User: The target is a DUF4440 domain-containing protein from leotiomyceta.

Target sequence: MTSIIQNSSPVDVVKAFIACVRTKDVEHMRKMMHPKATACLIRENEPHFKPLAEAIDPLAKAEQELVEVSWDEVEHIDGEYATVWATWSMHWDGELHQLGSSSYSCWKSPLSGWIILTMSDVARPPNDTVRV

Starting nanobody, numbered sequentially along the chain: EVQLVESGGGVVQPGGSLRLSCVASRIIDSLKVMAWYRQTPGNQRDWLATILVDGYTFYADSVKGRFTVSRDNAKNTVYLQMNSLRPEDTALYYCRDLVRGYWGQGTLVTVSS

Backbone model:
Amino acid sequence: MTSIIQNSSPVDVVKAFIACVRTKDVEHMRKMMHPKATACLIRENEPHFKPLAEAIDPLAKAEQELVEVSWDEVEHIDGEYATVWATWSMHWDGELHQLGSSSYSCWKSPLSGWIILTMSDVARPPNDTVRV
Amino acid sequence: EVQLVESGGGVVQPGGSLRLSCVASRIIDSLKVMAWYRQTPGNQRDWLATILVDGYTFYADSVKGRFTVSRDNAKNTVYLQMNSLRPEDTALYYCRDLVRGYWGQGTLVTVSS
């Protein structure tokens, strides 16, 4: 993949960003987001605000196998601005750890194509404690 | 209404193979995260394998290398290919939709020595 040629749609950028979780490729994730990108993570019914870089940088040091997948993506595009909704699951070491939904905002950079500006999500544990 | 239906169980000799199927009803518009379990009488259901929406898989150590989970999204179906079967694989086999929490009714596999 070349960083100069960016024909990816907003939803393709978000799916590629999510796919980097399993390879722990934080350097590639940073190229798909604005340096000032922000995150709002809803956990235990509380919003937590931080730079998106702070949310993803720990992936490089994680010892667990982490696998996130998404589905039912919806994108809306208005010129140089887009949003992408996604439903997702996160597995740690093969066990379903979290389910959730995310909302991304994206901007079409003249140099880079679509990149992430913001991400917010909610995560919840799975209901059933007898799995895996 | 039944949401998941397993089939393909039966009697097989040790070393043999079986392929199980799990067909989702049309109420389940698409498969997301699907898993296979098995249960012997008096015991909890044991997790065997999981397949994610993109085809990524996980396996329990007890079946890794012998069992393969796969999916056919066009048929709304998940499969469990079981090779090198052993008497201890005798069980009732279930598929499960991990996102929605549905269980199938199960299909019996008997490996007789």

Advisor: All structures and effects here are computed rather than measured, and each outcome comes from comparing modelled interfaces.

User: The first design changes the binder's Leu98 to Tyr. Is predicted binding stronger or weaker?

Advisor: Weaker, by the prediction. In CDR3, Leu98 only grazes target Leu96. Tyrosine rests against it properly, but the binder shifts, and its Trp47 and Arg96 stop packing against target Val132 and Asp128. The ring may be too bulky here.

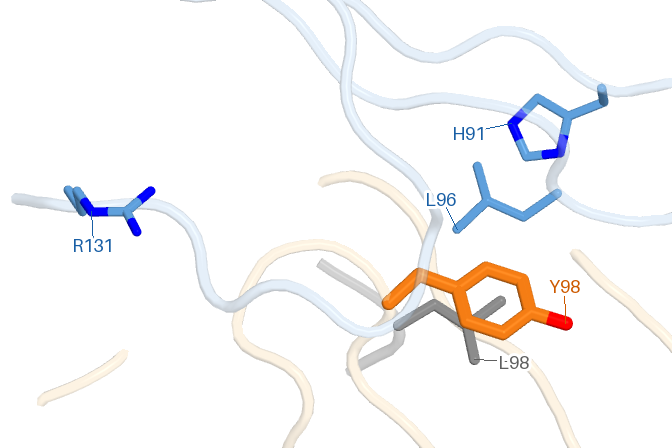
Leu98 to Tyr near target His91, Leu96 and Arg131, with the old side chain gray, the new orange and the target blue. Only one of the repeated predictions is pictured each time, with dashes for its possible hydrogen bonds; a bond that most other predictions lack is treated as absent in the text.

User: With Ile28 to Thr, Leu98 to Pro and Gly101 to Gln, is it a worse binder than the current lead, still the starting design?

Advisor: Yes, it is predicted to bind worse. Position 28 in CDR1 has no lasting target contact either way. In CDR3, Pro98 meets target Leu96, and Gln101 adds a hydrogen bond to target Asn127. However, binder Trp47, Val53 and Arg96 lose packing against target Val132, Trp71 and Asp128. No single replacement can be blamed.

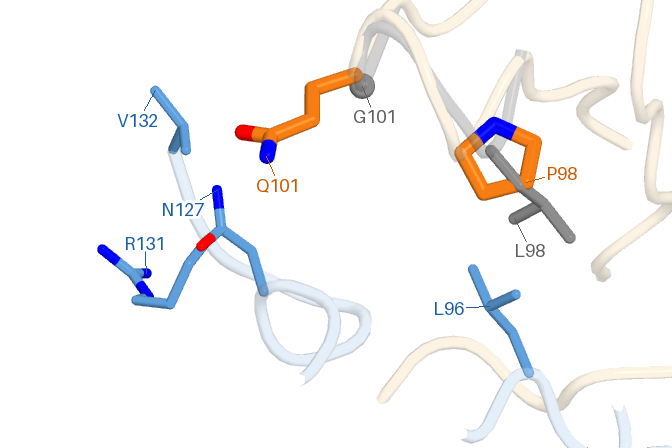
Gly101 to Gln and Leu98 to Pro, with target Leu96, Asn127, Arg131 and Val132.

User: What happens to binding with Lys32 to Val, Phe58 to Gln and Arg96 to Tyr?

Advisor: It is expected to deteriorate sharply, and no reliable complex emerges. Lys32 in CDR1 and Arg96 in CDR3 originally form salt bridges with target Asp72 and Asp128, while Phe58 in CDR2 covers target Val67, His91 and Gly94. Removing both charges and that ring together plausibly costs too much.

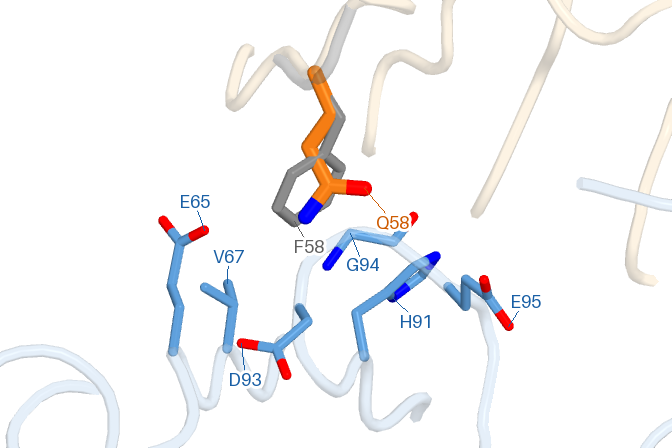
Phe58 to Gln, laid onto the earlier pose, near target Val67, His91 and Gly94.

User: Would a design with Leu52 to Ala, Asp54 to Leu and Arg96 to Lys bind more weakly than the current lead, or more strongly?

Advisor: Much more weakly, the prediction says, with no trustworthy placement. In CDR2, alanine probably cannot fill Leu52's place against target Val67, Val69 and His91, and leucine cannot reproduce Asp54's salt bridge to target Arg22. Lysine keeps the charge that pairs with target Asp128, but its separate effect is unknown.

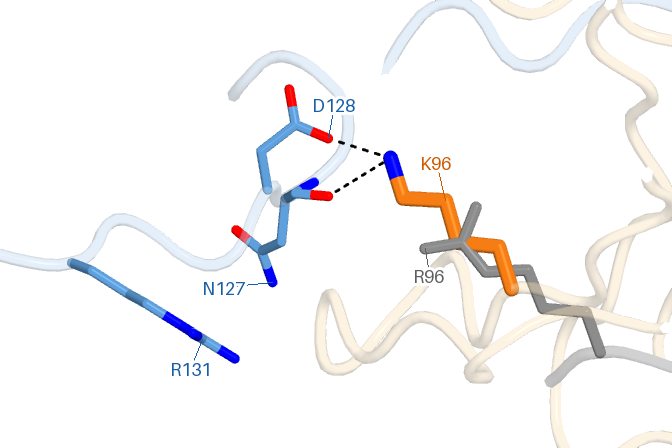
Arg96 to Lys, with target Asn127, Asp128 and Arg131.

User: Would one anticipate poorer binding from Leu98 to Asp?

Advisor: No, better binding is anticipated, and this becomes the current lead. Like leucine, aspartate only brushes target Leu96. Binder Arg96 gains a hydrogen bond to the backbone of target Asn127, although the same packing disappears as with Tyr98. A small polar residue may let CDR3 settle better, but the contacts explain this only partly.

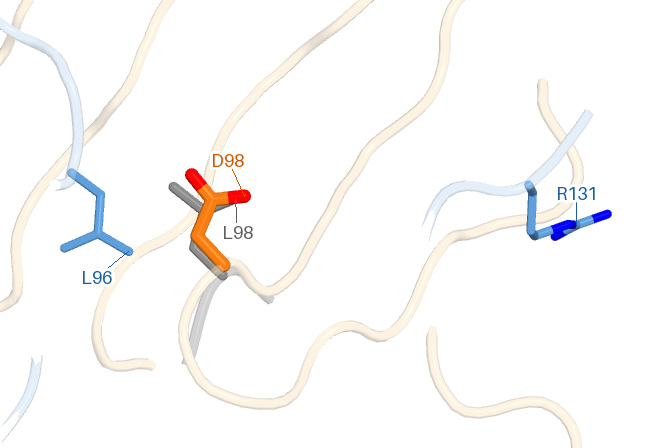
Leu98 to Asp, with target Leu96 and Arg131.

User: Which word fits predicted binding after Asp54 to Tyr, Asp98 to Pro and Val99 to Ile: stronger or weaker?

Advisor: Weaker, and greatly so: the modelled binder finds no dependable position. The design gives up the charge facing target Arg22, constrains the CDR3 backbone with proline and enlarges Val99, which lies against target Trp71. Any of these could contribute.

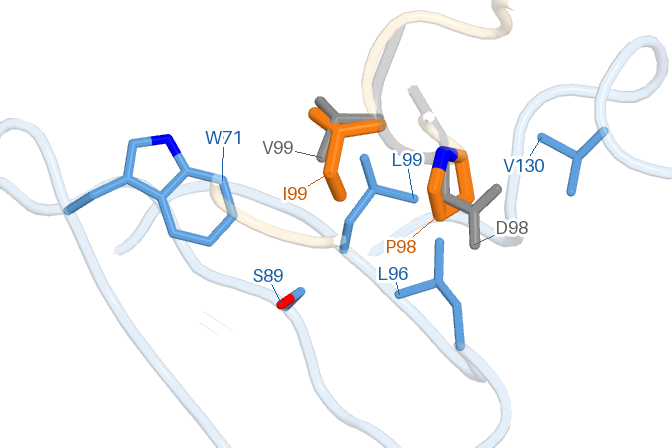
Val99 to Ile and Asp98 to Pro, with target Trp71, Ser89, Leu96 and Leu99.

User: Is the binder worse than the current lead after Leu52 to Trp?

Advisor: No, it is predicted to bind better, so Trp52 carries forward alongside Asp98. Tryptophan keeps leucine's contacts with target Val67, Val69 and His91 and adds a hydrogen bond to His91. In the binder's framework, Tyr37 now hydrogen-bonds to target Glu95, and Trp47 to the backbone of target Gly94. Binder Val33 and Val53 leave target Trp71, and Phe58 leaves target Val67. A broad ring seems to suit this largely nonpolar strand surface.

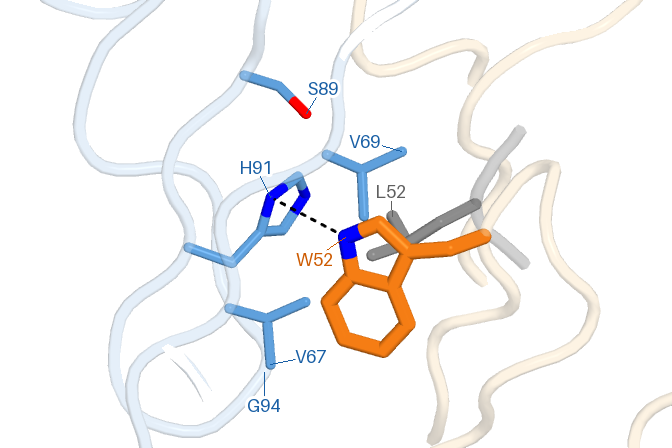
Leu52 to Trp, with target Val67, Val69 and His91.

User: What does Asp54 to Met do to binding?

Advisor: Predicted binding falls steeply. The salt bridge to target Arg22 disappears, and methionine finds no stable partner. The binder moves, also breaking the links from its Lys32, Tyr37 and Trp47 to target Asp72, Glu95 and Asp93. This single replacement suggests that the charge pair helps hold the whole binder in place.

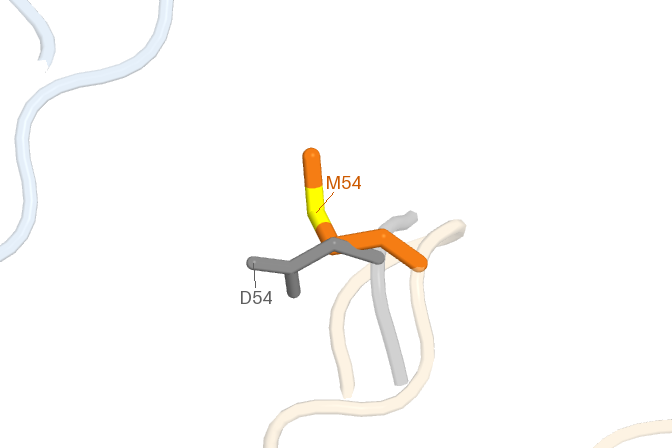
Asp54 to Met, with the old binder laid onto the new pose and no target residue near enough to draw.

User: Would Phe58 to Asn bind more weakly than the current lead, or more strongly?

Advisor: Far more weakly, according to the model. Phenylalanine now lies across target Glu65, Asp93 and Gly94. Asparagine trades that coverage for a hydrogen bond to Glu65, and binder Tyr37 loses its bond to target Glu95. New packing by binder Val33 and Asp54 does not compensate. These target loops, though polar, apparently favor a flat ring.

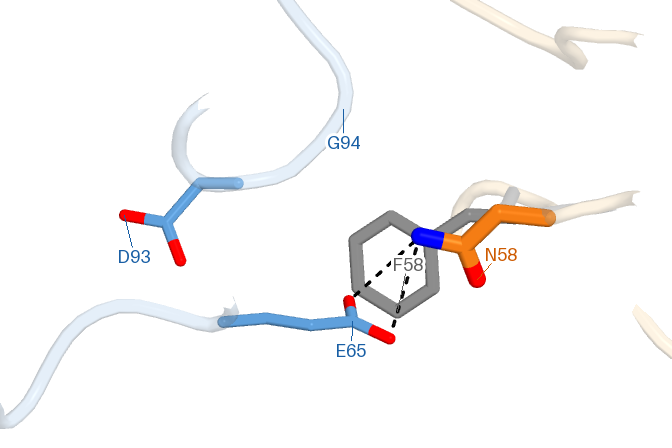
Phe58 to Asn, with target Glu65, Asp93 and Gly94.

User: Should one expect Gly101 to Gln, on its own, to bind less well than the current lead?

Advisor: Yes, much weaker binding is expected. Glycine just skims target Asp128, while glutamine makes no lasting contact and the binder relocates. Its Arg96 and Trp103 lose their bonds to Asp128, and Trp52 loses its bond to target His91. The side chain may not fit with the binder seated as it is in this lead.

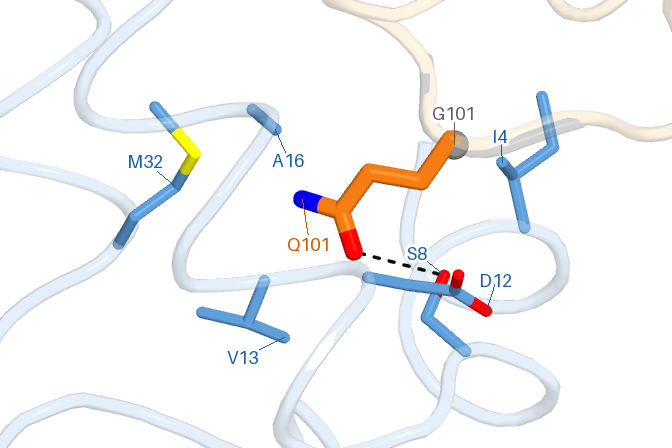
Gly101 to Gln, with the old binder laid onto the new pose, near target Ile4, Ser8, Asp12 and Val13.

User: Is predicted binding stronger or weaker with Val33 to Ile, Tyr56 to Glu and Asp98 to Gly?

Advisor: Far weaker, with no credible arrangement predicted. In the current lead, Val33 in CDR1 touches target His91, and Asp98 now hydrogen-bonds to it. Tyr56 in CDR2 leans on target Arg22 and Val67 and hydrogen-bonds to target Glu65. Glutamate removes that ring and could repel Glu65, though the three effects cannot be separated.

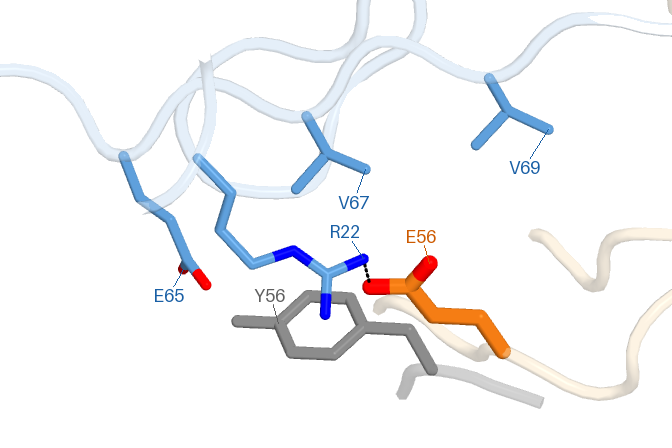
Tyr56 to Glu, with target Arg22, Glu65, Val67 and Val69.

User: Does Lys32 to Leu make a worse binder than the current lead?

Advisor: Yes, a much worse one in the prediction. Leucine still lies against target Trp71 but cannot form lysine's salt bridge with target Asp72. The binder slides, and its Tyr37, Trp47 and Trp52 lose contact with target Glu95, Asp93 and Val69. Lysine probably suits this spot by offering a long hydrocarbon stem and a charged tip.

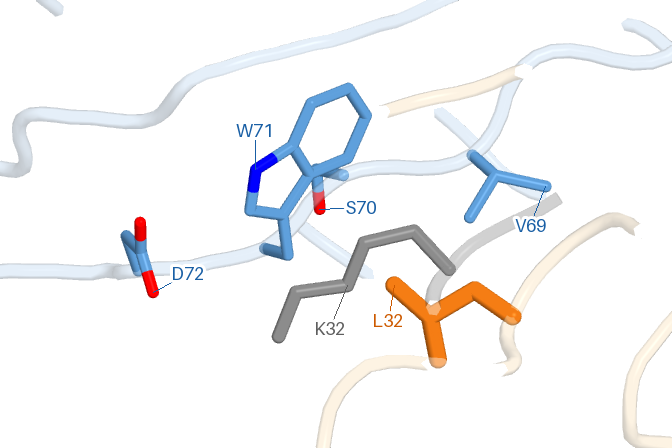
Lys32 to Leu, with target Val69, Ser70, Trp71 and Asp72.

User: What happens to binding with Trp52 to Tyr, Val53 to Ile and Gly101 to Gln?

Advisor: It is predicted to improve, and all three enter the current lead. Tyrosine keeps the packing against target Val67, Val69 and His91, without tryptophan's hydrogen bond. Next door in CDR2, isoleucine sits against Val69, which valine scarcely reached. Gln101 nestles among target Leu96, Leu99, Pro126 and Asn127, hydrogen-bonding to the Asn127 backbone.

Binder Trp103 loses its bond to target Asp128, and Lys32 its salt bridge, so that bridge is not indispensable. Since Gln101 alone fared badly, the CDR2 replacements may help accommodate it, but none earns individual credit.

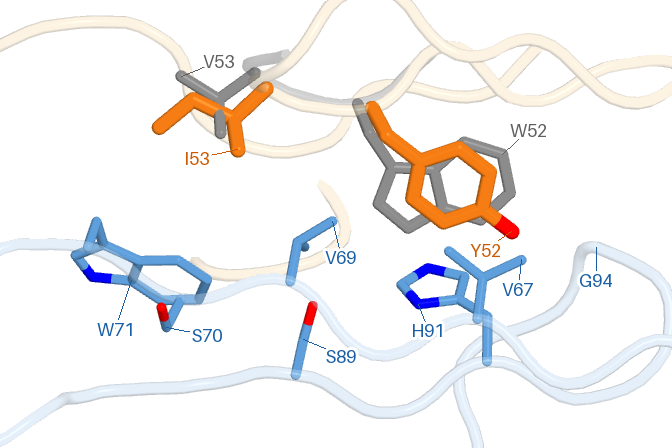
Trp52 to Tyr and Val53 to Ile, with target Val67, Val69, Trp71 and His91.

User: Would Asp98 to Asn bind more weakly or more strongly?

Advisor: Probably neither; predicted binding is roughly equal, and Asp98 stays. Aspartate hydrogen-bonds to target His91 and touches target Leu96. Asparagine bonds to the backbone of target Gly94 instead, while binder Phe58 loses contact with that glycine. Small size and polarity seem to matter more here than charge.

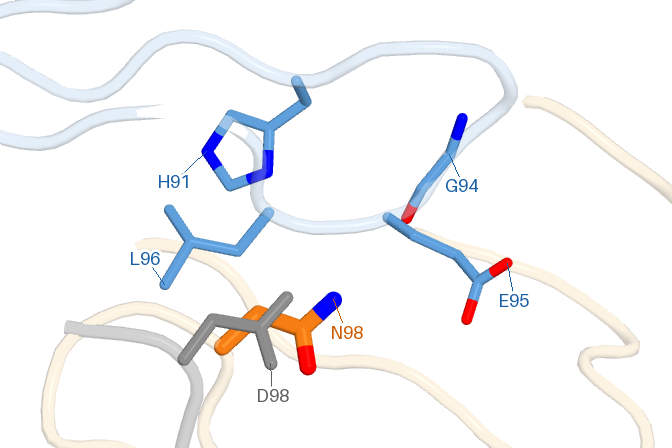
Asp98 to Asn, with target His91, Gly94, Glu95 and Leu96.

User: Would one anticipate poorer binding from Tyr52 to Phe?

Advisor: No, comparable binding is anticipated, and the current lead keeps tyrosine. Both rings cover target Val67, Val69 and His91, so the hydroxyl appears dispensable. Binder Thr50 stops packing against target Gly94, and Tyr56 loses its hydrogen bond to target Glu65, at little apparent cost.

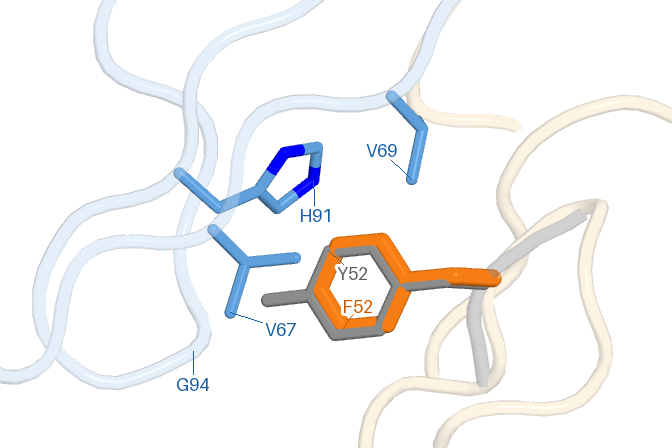
Tyr52 to Phe, with target Val67, Val69, His91 and Gly94.

User: Is predicted binding stronger or weaker with Asp54 to Leu?

Advisor: Much weaker, as modelled. Like methionine, leucine forfeits the salt bridge to target Arg22 and gains no steady contact. Binder Tyr56 picks up a hydrogen bond to Arg22, and Lys32 and Val33 reach target Val69, but Tyr37, Trp47 and Ile53 all lose contacts. This again points to a need for negative charge at 54.

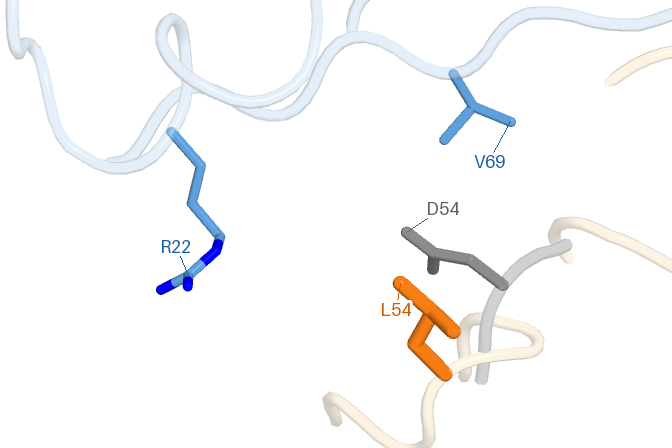
Asp54 to Leu, with target Arg22 and Val69.

User: Which design comes out best overall?

Advisor: The one carrying Leu52 to Tyr, Val53 to Ile, Leu98 to Asp and Gly101 to Gln. It is predicted to bind far better than the starting nanobody, with a confidently modelled interface.

Final sequence: EVQLVESGGGVVQPGGSLRLSCVASRIIDSLKVMAWYRQTPGNQRDWLATIYIDGYTFYADSVKGRFTVSRDNAKNTVYLQMNSLRPEDTALYYCRDDVRQYWGQGTLVTVSS

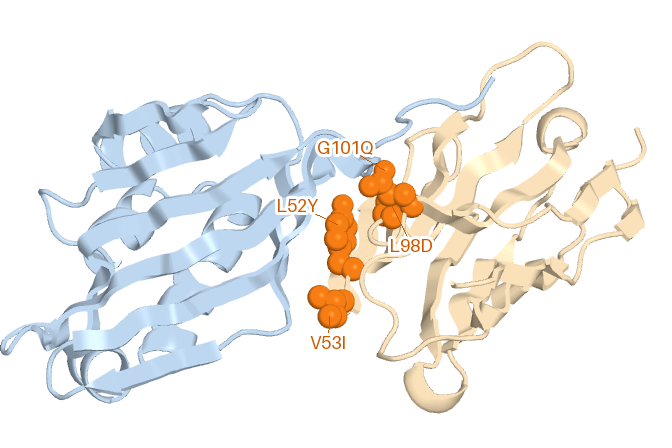
The whole final complex, with the target pale blue, the binder pale orange and side chains that differ from the start as orange spheres.

User: What does this target want from a binder?

Advisor: The predictions favor a CDR2 that combines rings with a well-placed charge: an aromatic residue at 52 over target Val67, Val69 and His91, phenylalanine at 58 across target Glu65, Asp93 and Gly94, and aspartate at 54 facing target Arg22. Lysine is preferred to leucine at 32, beside target Trp71, and position 98 does best with a small polar side chain.

Binder Tyr56 against target Arg22, Arg96 paired with target Asp128, and framework Tyr37 and Trp47 around target Gly94 and Glu95 also support the modelled interface, though none is changed alone. Glutamine at 101 is favored only in combination, here with Tyr52 and Ile53.

The predictions argue against hydrophobic residues at 54, asparagine at 58, a bulky ring at 98, and removing several established contacts at once.